Mutating a nanobody against Streptococcus sigma-70 region 2

The target was sigma-70 region 2 from Streptococcus: MSANRDDYYKKEYERIVNRFIWNISIYGSMSDCYDACYQEAVDEIEKLYEKAYGSEDITSGLRNWALNTIKRYYLMNKKKVSEWVS

The starting nanobody, numbered sequentially along the chain, was: QWQLVESGGGLVQAGGSLRLSCTASGFTSPPGIMGWYRQTAGNEREWVAAIDKNGITKYADSVKGRFTISRDNAKNTVYLQMNSLKPEDTAVYYCAAILLDRDEDFSIIFYWGQGTPVTVSS

Predicted structure:
Amino acid sequence: MSANRDDYYKKEYERIVNRFIWNISIYGSMSDCYDACYQEAVDEIEKLYEKAYGSEDITSGLRNWALNTIKRYYLMNKKKVSEWVS
Amino acid sequence: QWQLVESGGGLVQAGGSLRLSCTASGFTSPPGIMGWYRQTAGNEREWVAAIDKNGITKYADSVKGRFTISRDNAKNTVYLQMNSLKPEDTAVYYCAAILLDRDEDFSIIFYWGQGTPVTVSS
Repeated sequence: MSANRDDYYKKEYERIVNRFIWNISIYGSMSDCYDACYQEAVDEIEKLYEKAYGSEDITSGLRNWALNTIKRYYLMNKKKVSEWVS
Repeated sequence: QWQLVESGGGLVQAGGSLRLSCTASGFTSPPGIMGWYRQTAGNEREWVAAIDKNGITKYADSVKGRFTISRDNAKNTVYLQMNSLKPEDTAVYYCAAILLDRDEDFSIIFYWGQGTPVTVSS
């Protein structure tokens, strides 16, 4: 019962993170959407955490993993604007 | 060493079709995302379409419904079927292989082909 709910949230956090990585891979740091994509992913993660009321012990770790992962990708790849010049 | 080999570009009348191919070789692991970008003189490269290793696709709004990206994982080849071509589609089309470093620094690294010219005449 709780394992099924835990699997649901794990998959949902992974989906948000993978979608973010997908979007910034397509656009790179040259897009007006780069910062917006990051903020939207943060917002989705926080909304998912709010929906997890009653399961915070497990989902807090997933939330922290998701936020840290998108932050690492966001910061690492932001510097690429000059490499897209042509 | 790695290679991306593009083919299929050329001259076509408006309303016509072309199929681009791009074969990836020499990568230590298969690229997780492959895509097509295009560029006209004096402008930045513009994303056109992308496909991941699971076959999930995404398209720029300007090409939705006209272009189809597909992938043959056994051949490490990505295709772009371009239908209902318009003069505005005239560009050099570049294949991209996109590798994600998930272990060390979380970089997203683009590898580019040499490009294949497409001209759509009215």

All structures and outcomes here were computed predictions, and none was measured.

The first candidate carried p.Gly32Tyr in CDR1 and p.Ile109Asp in CDR3. Gly32 had no consistent contact with the target, and Ile109 only grazed target Lys80. The pair scored above the start and became the working design. Tyr32 lay against target Ile21 and Trp22, Asp109 formed a salt bridge with Lys80, and binder Asp52 gained a hydrogen bond to Trp22. Covering nonpolar surface and pairing opposite charges could both have helped, but their shares could not be separated.

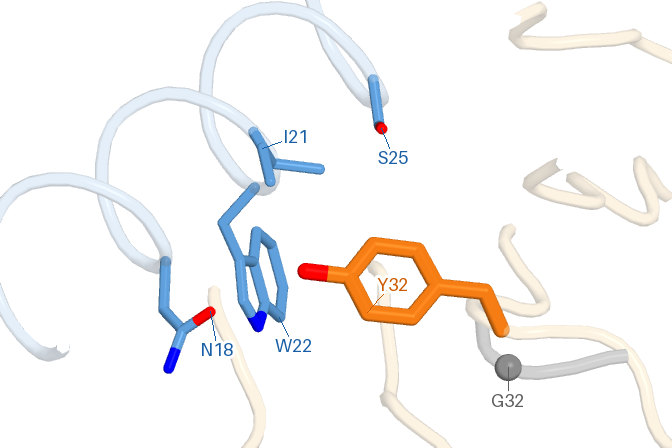
The p.Gly32Tyr site, with the old residue in gray, the new side chain in orange, and target Asn18, Ile21, Trp22 and Ser25 in blue. Each close-up shows one of several predicted models, with close polar atoms joined by dashes; the text counts only contacts that most of the models share.

Next came p.Asp101Ile with p.Asp109Thr, both in CDR3. The backbone of Asp101 had hydrogen-bonded to target Tyr73, while Asp109 paired with target Lys80. The modelled interface deteriorated, and both aspartates stayed. Ile101 only brushed Tyr73, and Thr109 had no lasting contact. Neutral threonine cannot form a salt bridge, which was one plausible cost, though the lost hydrogen bond may also have mattered.

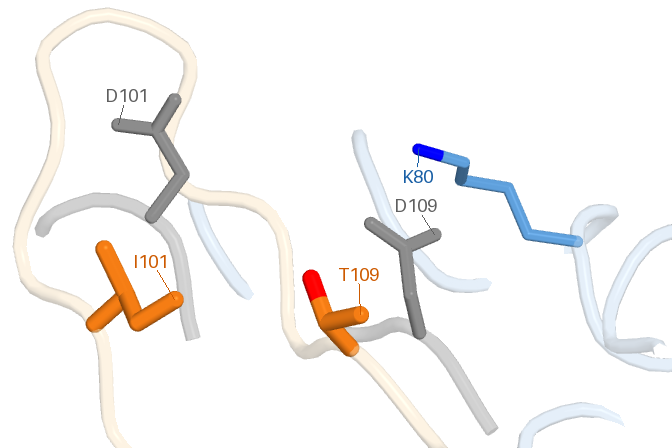
The mutations p.Asp101Ile and p.Asp109Thr, shown with target Lys80.

The mutation p.Phe110Ser replaced a CDR3 ring that rested on target Ser25. This candidate scored far below the working design and was dropped. It could not be placed reliably on the target, so there were no new contacts to interpret. Serine was probably too small to fill the space the ring had occupied.

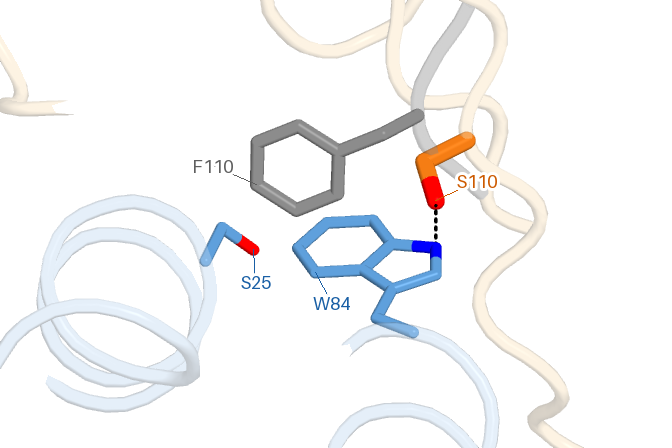
The p.Phe110Ser site beside target Ser25 and Trp84.

In CDR2, p.Lys58Arg changed a lysine that lay against target Trp22 and hydrogen-bonded to target Asn23. It was predicted to boost binding and joined the working design. Arg58 kept those contacts and added a hydrogen bond to target Tyr27, despite approaching the like charge of target Arg19. Its broad guanidinium group offers more hydrogen-bond donors than lysine does, which may have outweighed the repulsion. Farther away, binder Tyr37 and Arg45 gained contacts with target Val85, while Tyr37 lost its bond to the backbone of target Ile26.

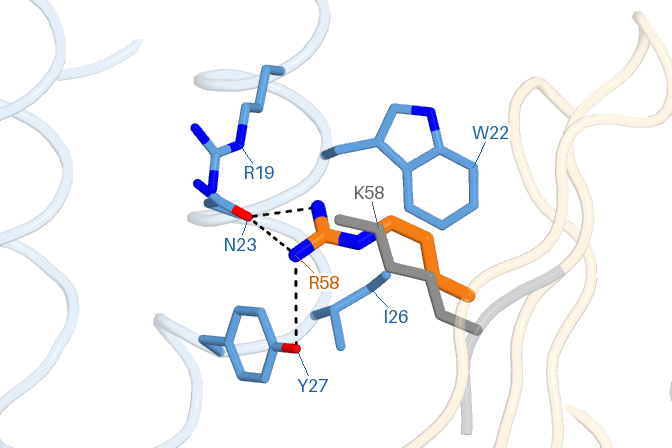
The p.Lys58Arg site among target Arg19, Trp22, Asn23, Ile26 and Tyr27.

With p.Phe106Tyr, a hydroxyl was added to a CDR3 residue that sat against target Arg72 and Tyr73 and bonded through its backbone to target Asn77. The candidate scored about level with the working design, so Phe106 stayed. Tyr106 preserved these contacts and added a hydrogen bond to Arg72. That bond may have done little more than replace bonds to water.

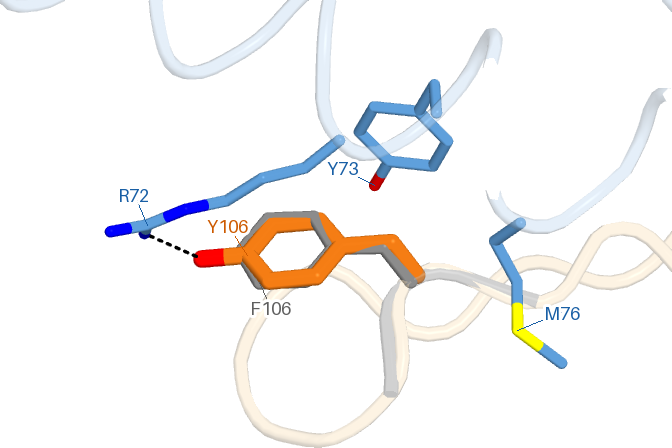
The p.Phe106Tyr site with target Arg72, Tyr73 and Met76.

Another candidate combined p.Ile33Val in CDR1 with p.Phe110Gly. Ile33 had touched target Trp22, and Phe110 now lay against target Ser25 and Trp84. The pair was predicted to diminish binding sharply and was set aside. No dependable binding orientation emerged. Removing the side chain at 110 was the likelier cause, given the earlier serine result, but a cost from valine could not be excluded.

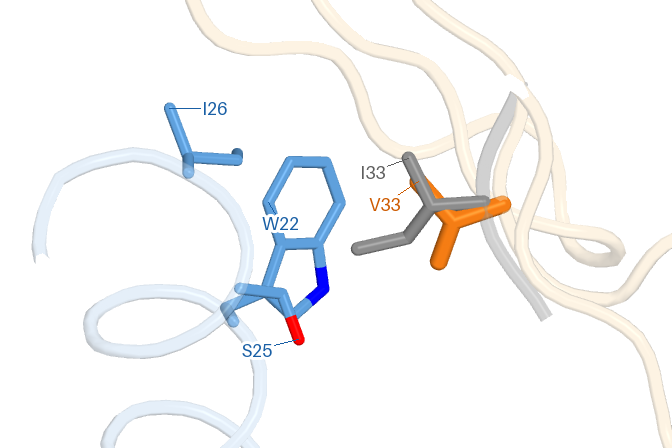
The mutation p.Ile33Val laid onto the working design's pose, near target Trp22, Ser25 and Ile26.

The mutation p.Phe106Glu put an acid in place of the ring that contacted target Arg72 and Tyr73. It scored below the working design and was not kept. Glu106 formed a salt bridge with Arg72, still touched Tyr73 and retained the backbone bond to target Asn77, while contacts shifted elsewhere. Since phenylalanine and tyrosine fared alike, the broad face of a ring probably suited this patch better than a complementary charge.

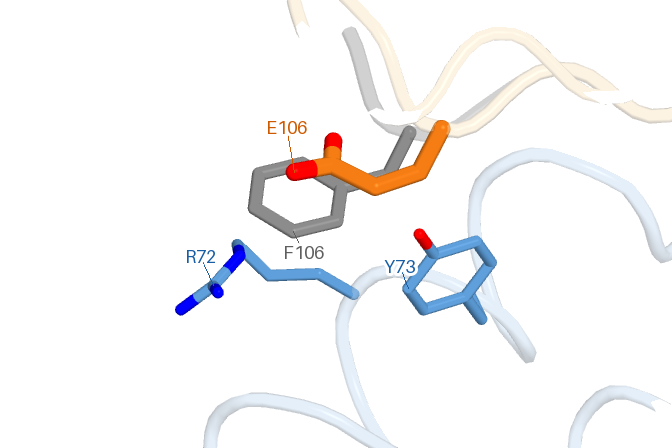
The p.Phe106Glu site next to target Arg72 and Tyr73.

Neighbouring CDR3 residues changed together in p.Ser107Asp and p.Ile108Met. Ser107 had touched target Met76. Ile108 had nestled among target Ile24, Tyr73, Asn77 and Trp84, with backbone hydrogen bonds to Asn77 and Lys80. The modelled interface deteriorated greatly, and neither mutation was retained. Asp107 made a salt bridge with Lys80, while Met108 kept the backbone bonds and traded Trp84 for target Ser25. Binder Tyr37 and Arg45 lost contact with target Val85. Flexible methionine may have fitted less well, or an extra acid near binder Asp109 may have been unfavorable, but the contacts did not explain so large a drop.

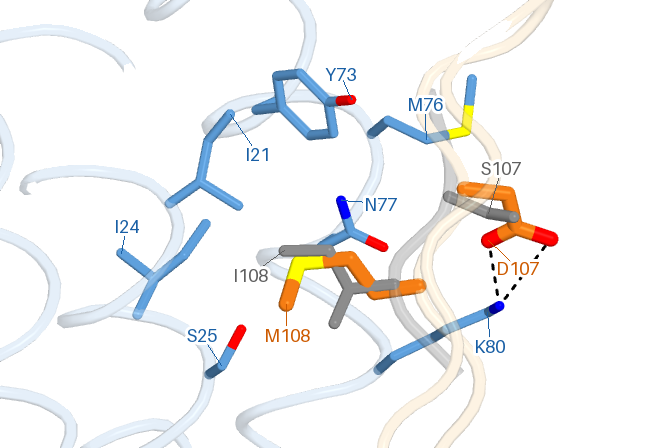
The mutations p.Ser107Asp and p.Ile108Met with target Ile24, Ser25, Tyr73, Met76, Asn77 and Lys80.

On its own, p.Ile108Tyr introduced a large ring where isoleucine met target Ile24, Tyr73, Asn77 and Trp84. The result scored far below the working design and was discarded. Its position on the target was uncertain. A likely explanation was that tyrosine needed more room than this site between target helices offered.

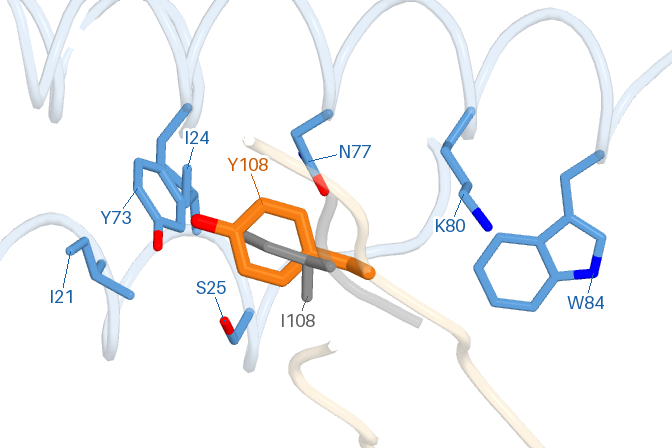
The p.Ile108Tyr site among target Ile24, Tyr73, Asn77, Lys80 and Trp84.

At the same position, p.Ile108Gln swapped the hydrocarbon touching target Ile24, Tyr73, Asn77 and Trp84 for a side chain ending in an amide. Predicted binding diminished steeply, leaving the working design unchanged. No reliable complex was obtained. Glutamine is closer to isoleucine in size, so the cost of burying a polar group was a more plausible problem than bulk.

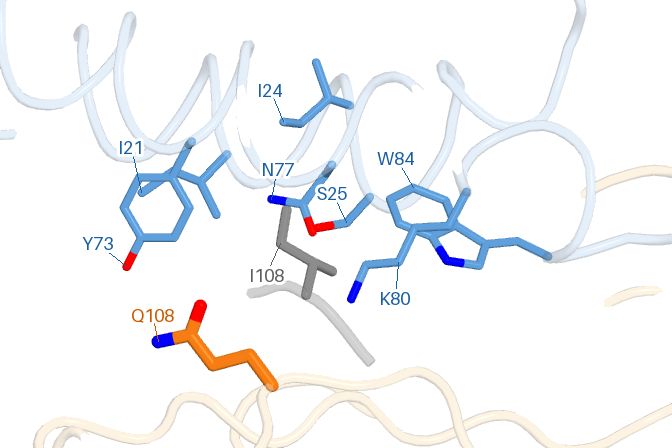
The mutation p.Ile108Gln laid onto the working design's pose, with target Ile24, Tyr73, Asn77 and Trp84.

The candidate with p.Ile108Val trimmed one carbon from the isoleucine in that same cluster of target residues. It scored below the working design, and isoleucine was kept. Val108 held the backbone bonds and most of the packing, but touched target Ser25 in place of Trp84, and binder Tyr37 and Arg45 lost their contacts with target Val85. Valine's branched, nonpolar shape probably suited the site while filling it less completely.

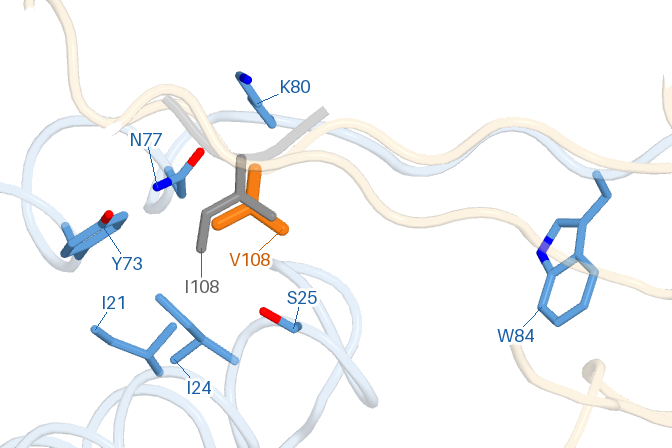
The p.Ile108Val site with target Ile24, Ser25, Tyr73, Asn77 and Trp84.

With p.Ile108Ser, a short hydroxyl-bearing side chain replaced the one lodged against target Ile24, Tyr73, Asn77 and Trp84. The modelled interface deteriorated severely, and the mutation was rejected. The nanobody had no trustworthy placement. Serine is both small and polar, so it probably combined the drawbacks suggested by valine and glutamine.

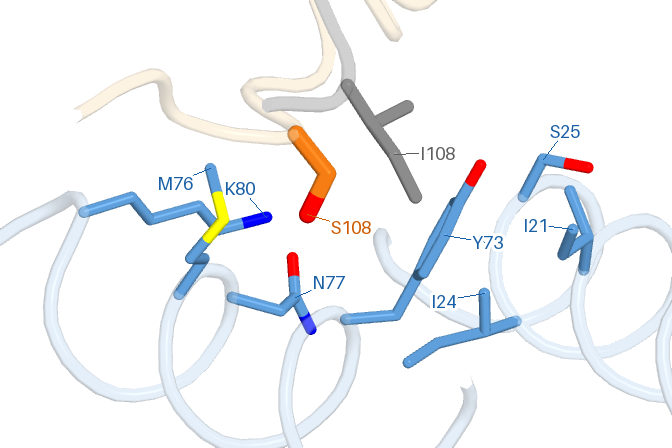
The p.Ile108Ser site near target Ile24, Ser25, Tyr73, Asn77 and Lys80.

The mutation p.Phe110Arg exchanged the ring lying on target Ser25 and Trp84 for a long, positively charged side chain. This candidate scored above the working design and took its place. Arg110 lay against Trp84, and its backbone hydrogen-bonded to that of target Val85. Binder Tyr37 and Arg45 gave up contacts with Val85, while binder Trp2 reached target Val85 and Ser86, and binder Ile33 reached target Ile26. Unlike serine or glycine, arginine can cover much of an aromatic ring, so it may have preserved the packing while letting the target's tail settle differently.

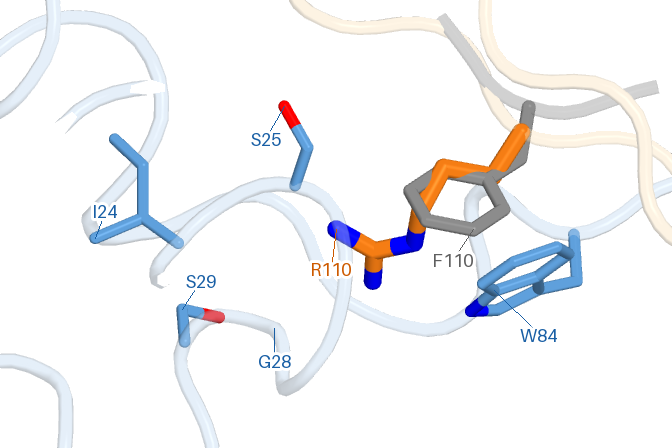
The p.Phe110Arg site with target Ile24, Ser25, Gly28, Ser29 and Trp84.

In CDR1, p.Tyr32Glu and p.Ile33Glu were made together. Tyr32 had rested on target Ile21, and Ile33 on target Trp22 and Ile26. The pair was predicted to diminish binding and was not carried forward. Glu32 made no persistent contact, Glu33 touched only Trp22, and binder Asp52 lost its hydrogen bond to Trp22. Carboxylates were probably a poor match for this nonpolar helix face, although neither mutation could be blamed individually.

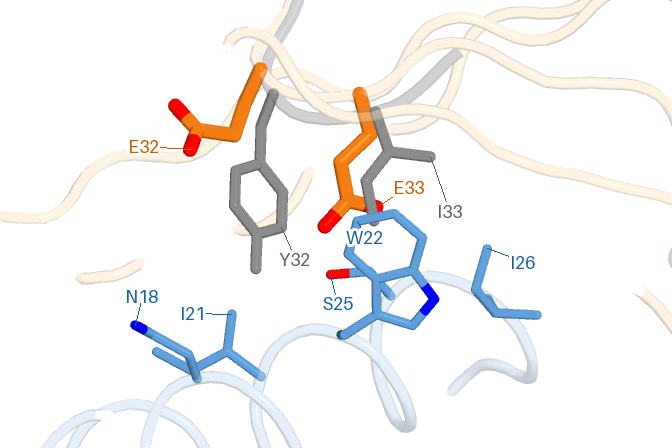
The mutations p.Tyr32Glu and p.Ile33Glu beside target Asn18, Ile21, Trp22, Ser25 and Ile26.

The next candidate paired p.Asp105Pro with p.Tyr111Ile in CDR3, where Asp105 had contacted target Met76 and Tyr111 had contacted target Val85. Predicted binding was essentially unchanged, and the working design stood. Pro105 only skimmed Met76, Ile111 had no stable contact, and binder Trp2 left the target's tail. Meanwhile, binder Asp101 and Ser107 gained hydrogen bonds to target Tyr73 and Lys80, respectively. Gains and losses may have cancelled, or the original contacts may have contributed little.

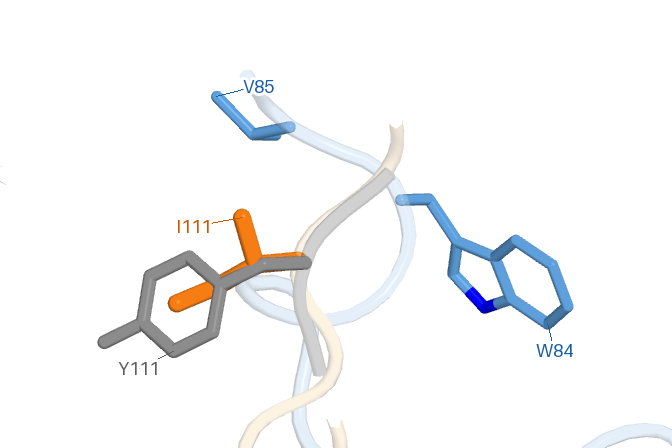
The p.Tyr111Ile site alongside target Trp84 and Val85.

Then p.Ile108Tyr was combined with p.Tyr111Trp. In the current working design, Ile108 touched target Ile24, Ser25, Tyr73 and Asn77, and Tyr111 touched target Val85. The candidate scored far below it and was dropped. No convincing bound arrangement was found. Tyrosine at 108 had done the same alone, so crowding there seemed the simplest explanation, leaving the effect of Trp111 unknown.

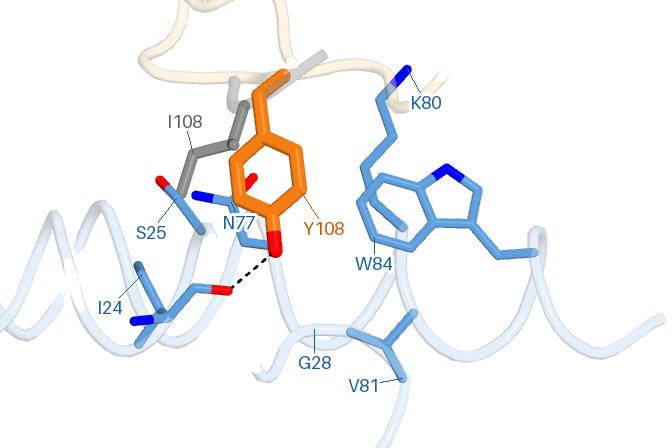
The p.Ile108Tyr site with target Ile24, Ser25, Gly28, Asn77, Lys80, Val81 and Trp84.

The mutations p.Ile33Arg and p.Arg58Trp altered residues that both leaned on target Trp22. Ile33 had also touched target Ile26, and Arg58 had hydrogen-bonded to target Asn23. The modelled interface deteriorated sharply, so neither was adopted. Both new side chains still reached Trp22, but their contacts with Ile26 and Asn23 were gone, as was the hydrogen bond from binder Asp52 to Trp22. A charge on nonpolar surface and a bulky ring at a hydrogen-bonding position could each have contributed.

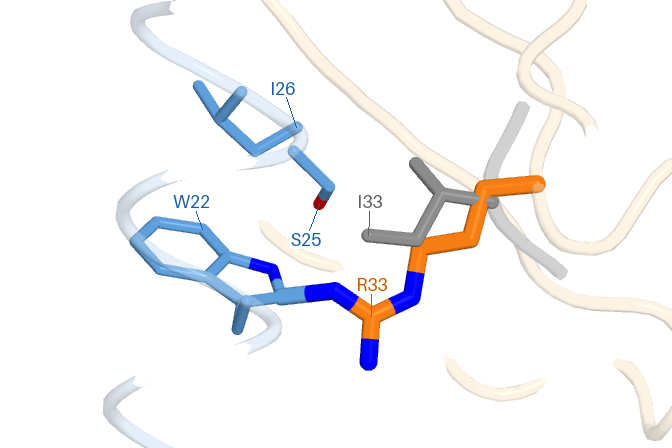
The p.Ile33Arg site facing target Trp22, Ser25 and Ile26.

The mutation p.Ile33Leu moved the branch point of the side chain resting on target Trp22 and Ile26. It scored about the same as the working design, which kept Ile33. Leu33 maintained both contacts, while binder Tyr32 gained contact with Trp22 and binder Ile98 lost it with Ile26. Nonpolar character and size seemed to matter more here than exact shape.

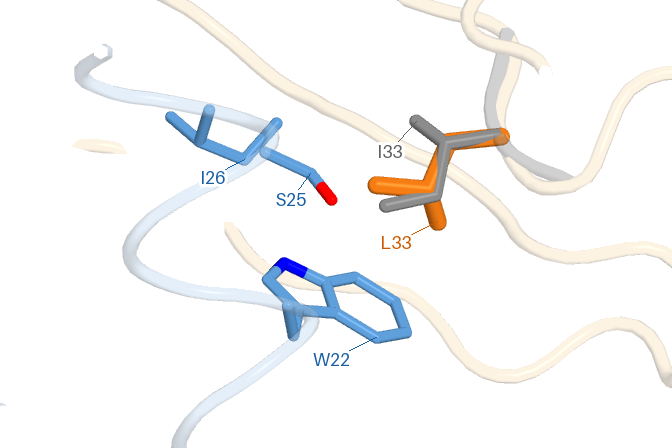
The p.Ile33Leu site with target Trp22, Ser25 and Ile26.

The best design overall carried p.Gly32Tyr, p.Lys58Arg, p.Ile109Asp and p.Phe110Arg. It scored far above the start, and its interface was predicted with moderate confidence.

Its sequence was: QWQLVESGGGLVQAGGSLRLSCTASGFTSPPYIMGWYRQTAGNEREWVAAIDKNGITRYADSVKGRFTISRDNAKNTVYLQMNSLKPEDTAVYYCAAILLDRDEDFSIDRYWGQGTPVTVSS

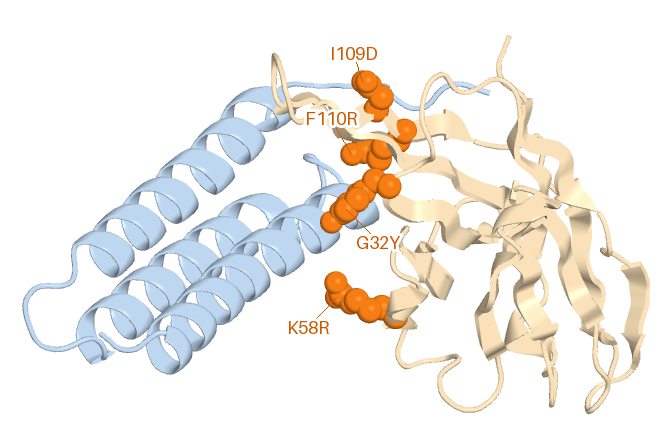
The whole final complex, with the target in pale blue, the binder in pale orange and the side chains that differ from the start as orange spheres.

Taken together, the predictions favored a binder whose CDR3 placed isoleucine at 108 against target Ile24, Ser25, Tyr73 and Asn77, with backbone hydrogen bonds to Asn77 and Lys80. They also favored an aromatic ring at binder position 106 over target Arg72 and Tyr73, and a large side chain at 110 against target Trp84, with arginine ahead of phenylalanine. Aspartate at 109 opposite target Lys80 appeared useful, though it was only ever changed alongside another residue.

On the target helix bearing Ile21, Trp22 and Ile26, the predictions favored isoleucine or leucine at binder position 33 and arginine at 58, which could both lie on Trp22 and hydrogen-bond to target Asn23. Tyrosine at 32 fitted this surface too, again on evidence from paired mutations. Binder Tyr37, Trp47, Asp52, Ile98 and Trp112 supplied further modelled contacts but were never varied.

The predictions disfavored smaller, polar or aromatic replacements at binder position 108, very small residues at 110, and the combinations that put charges at 32 or 33. A new salt bridge or hydrogen bond was not enough by itself, and the favored candidates added polar contacts while keeping the target's nonpolar surfaces covered.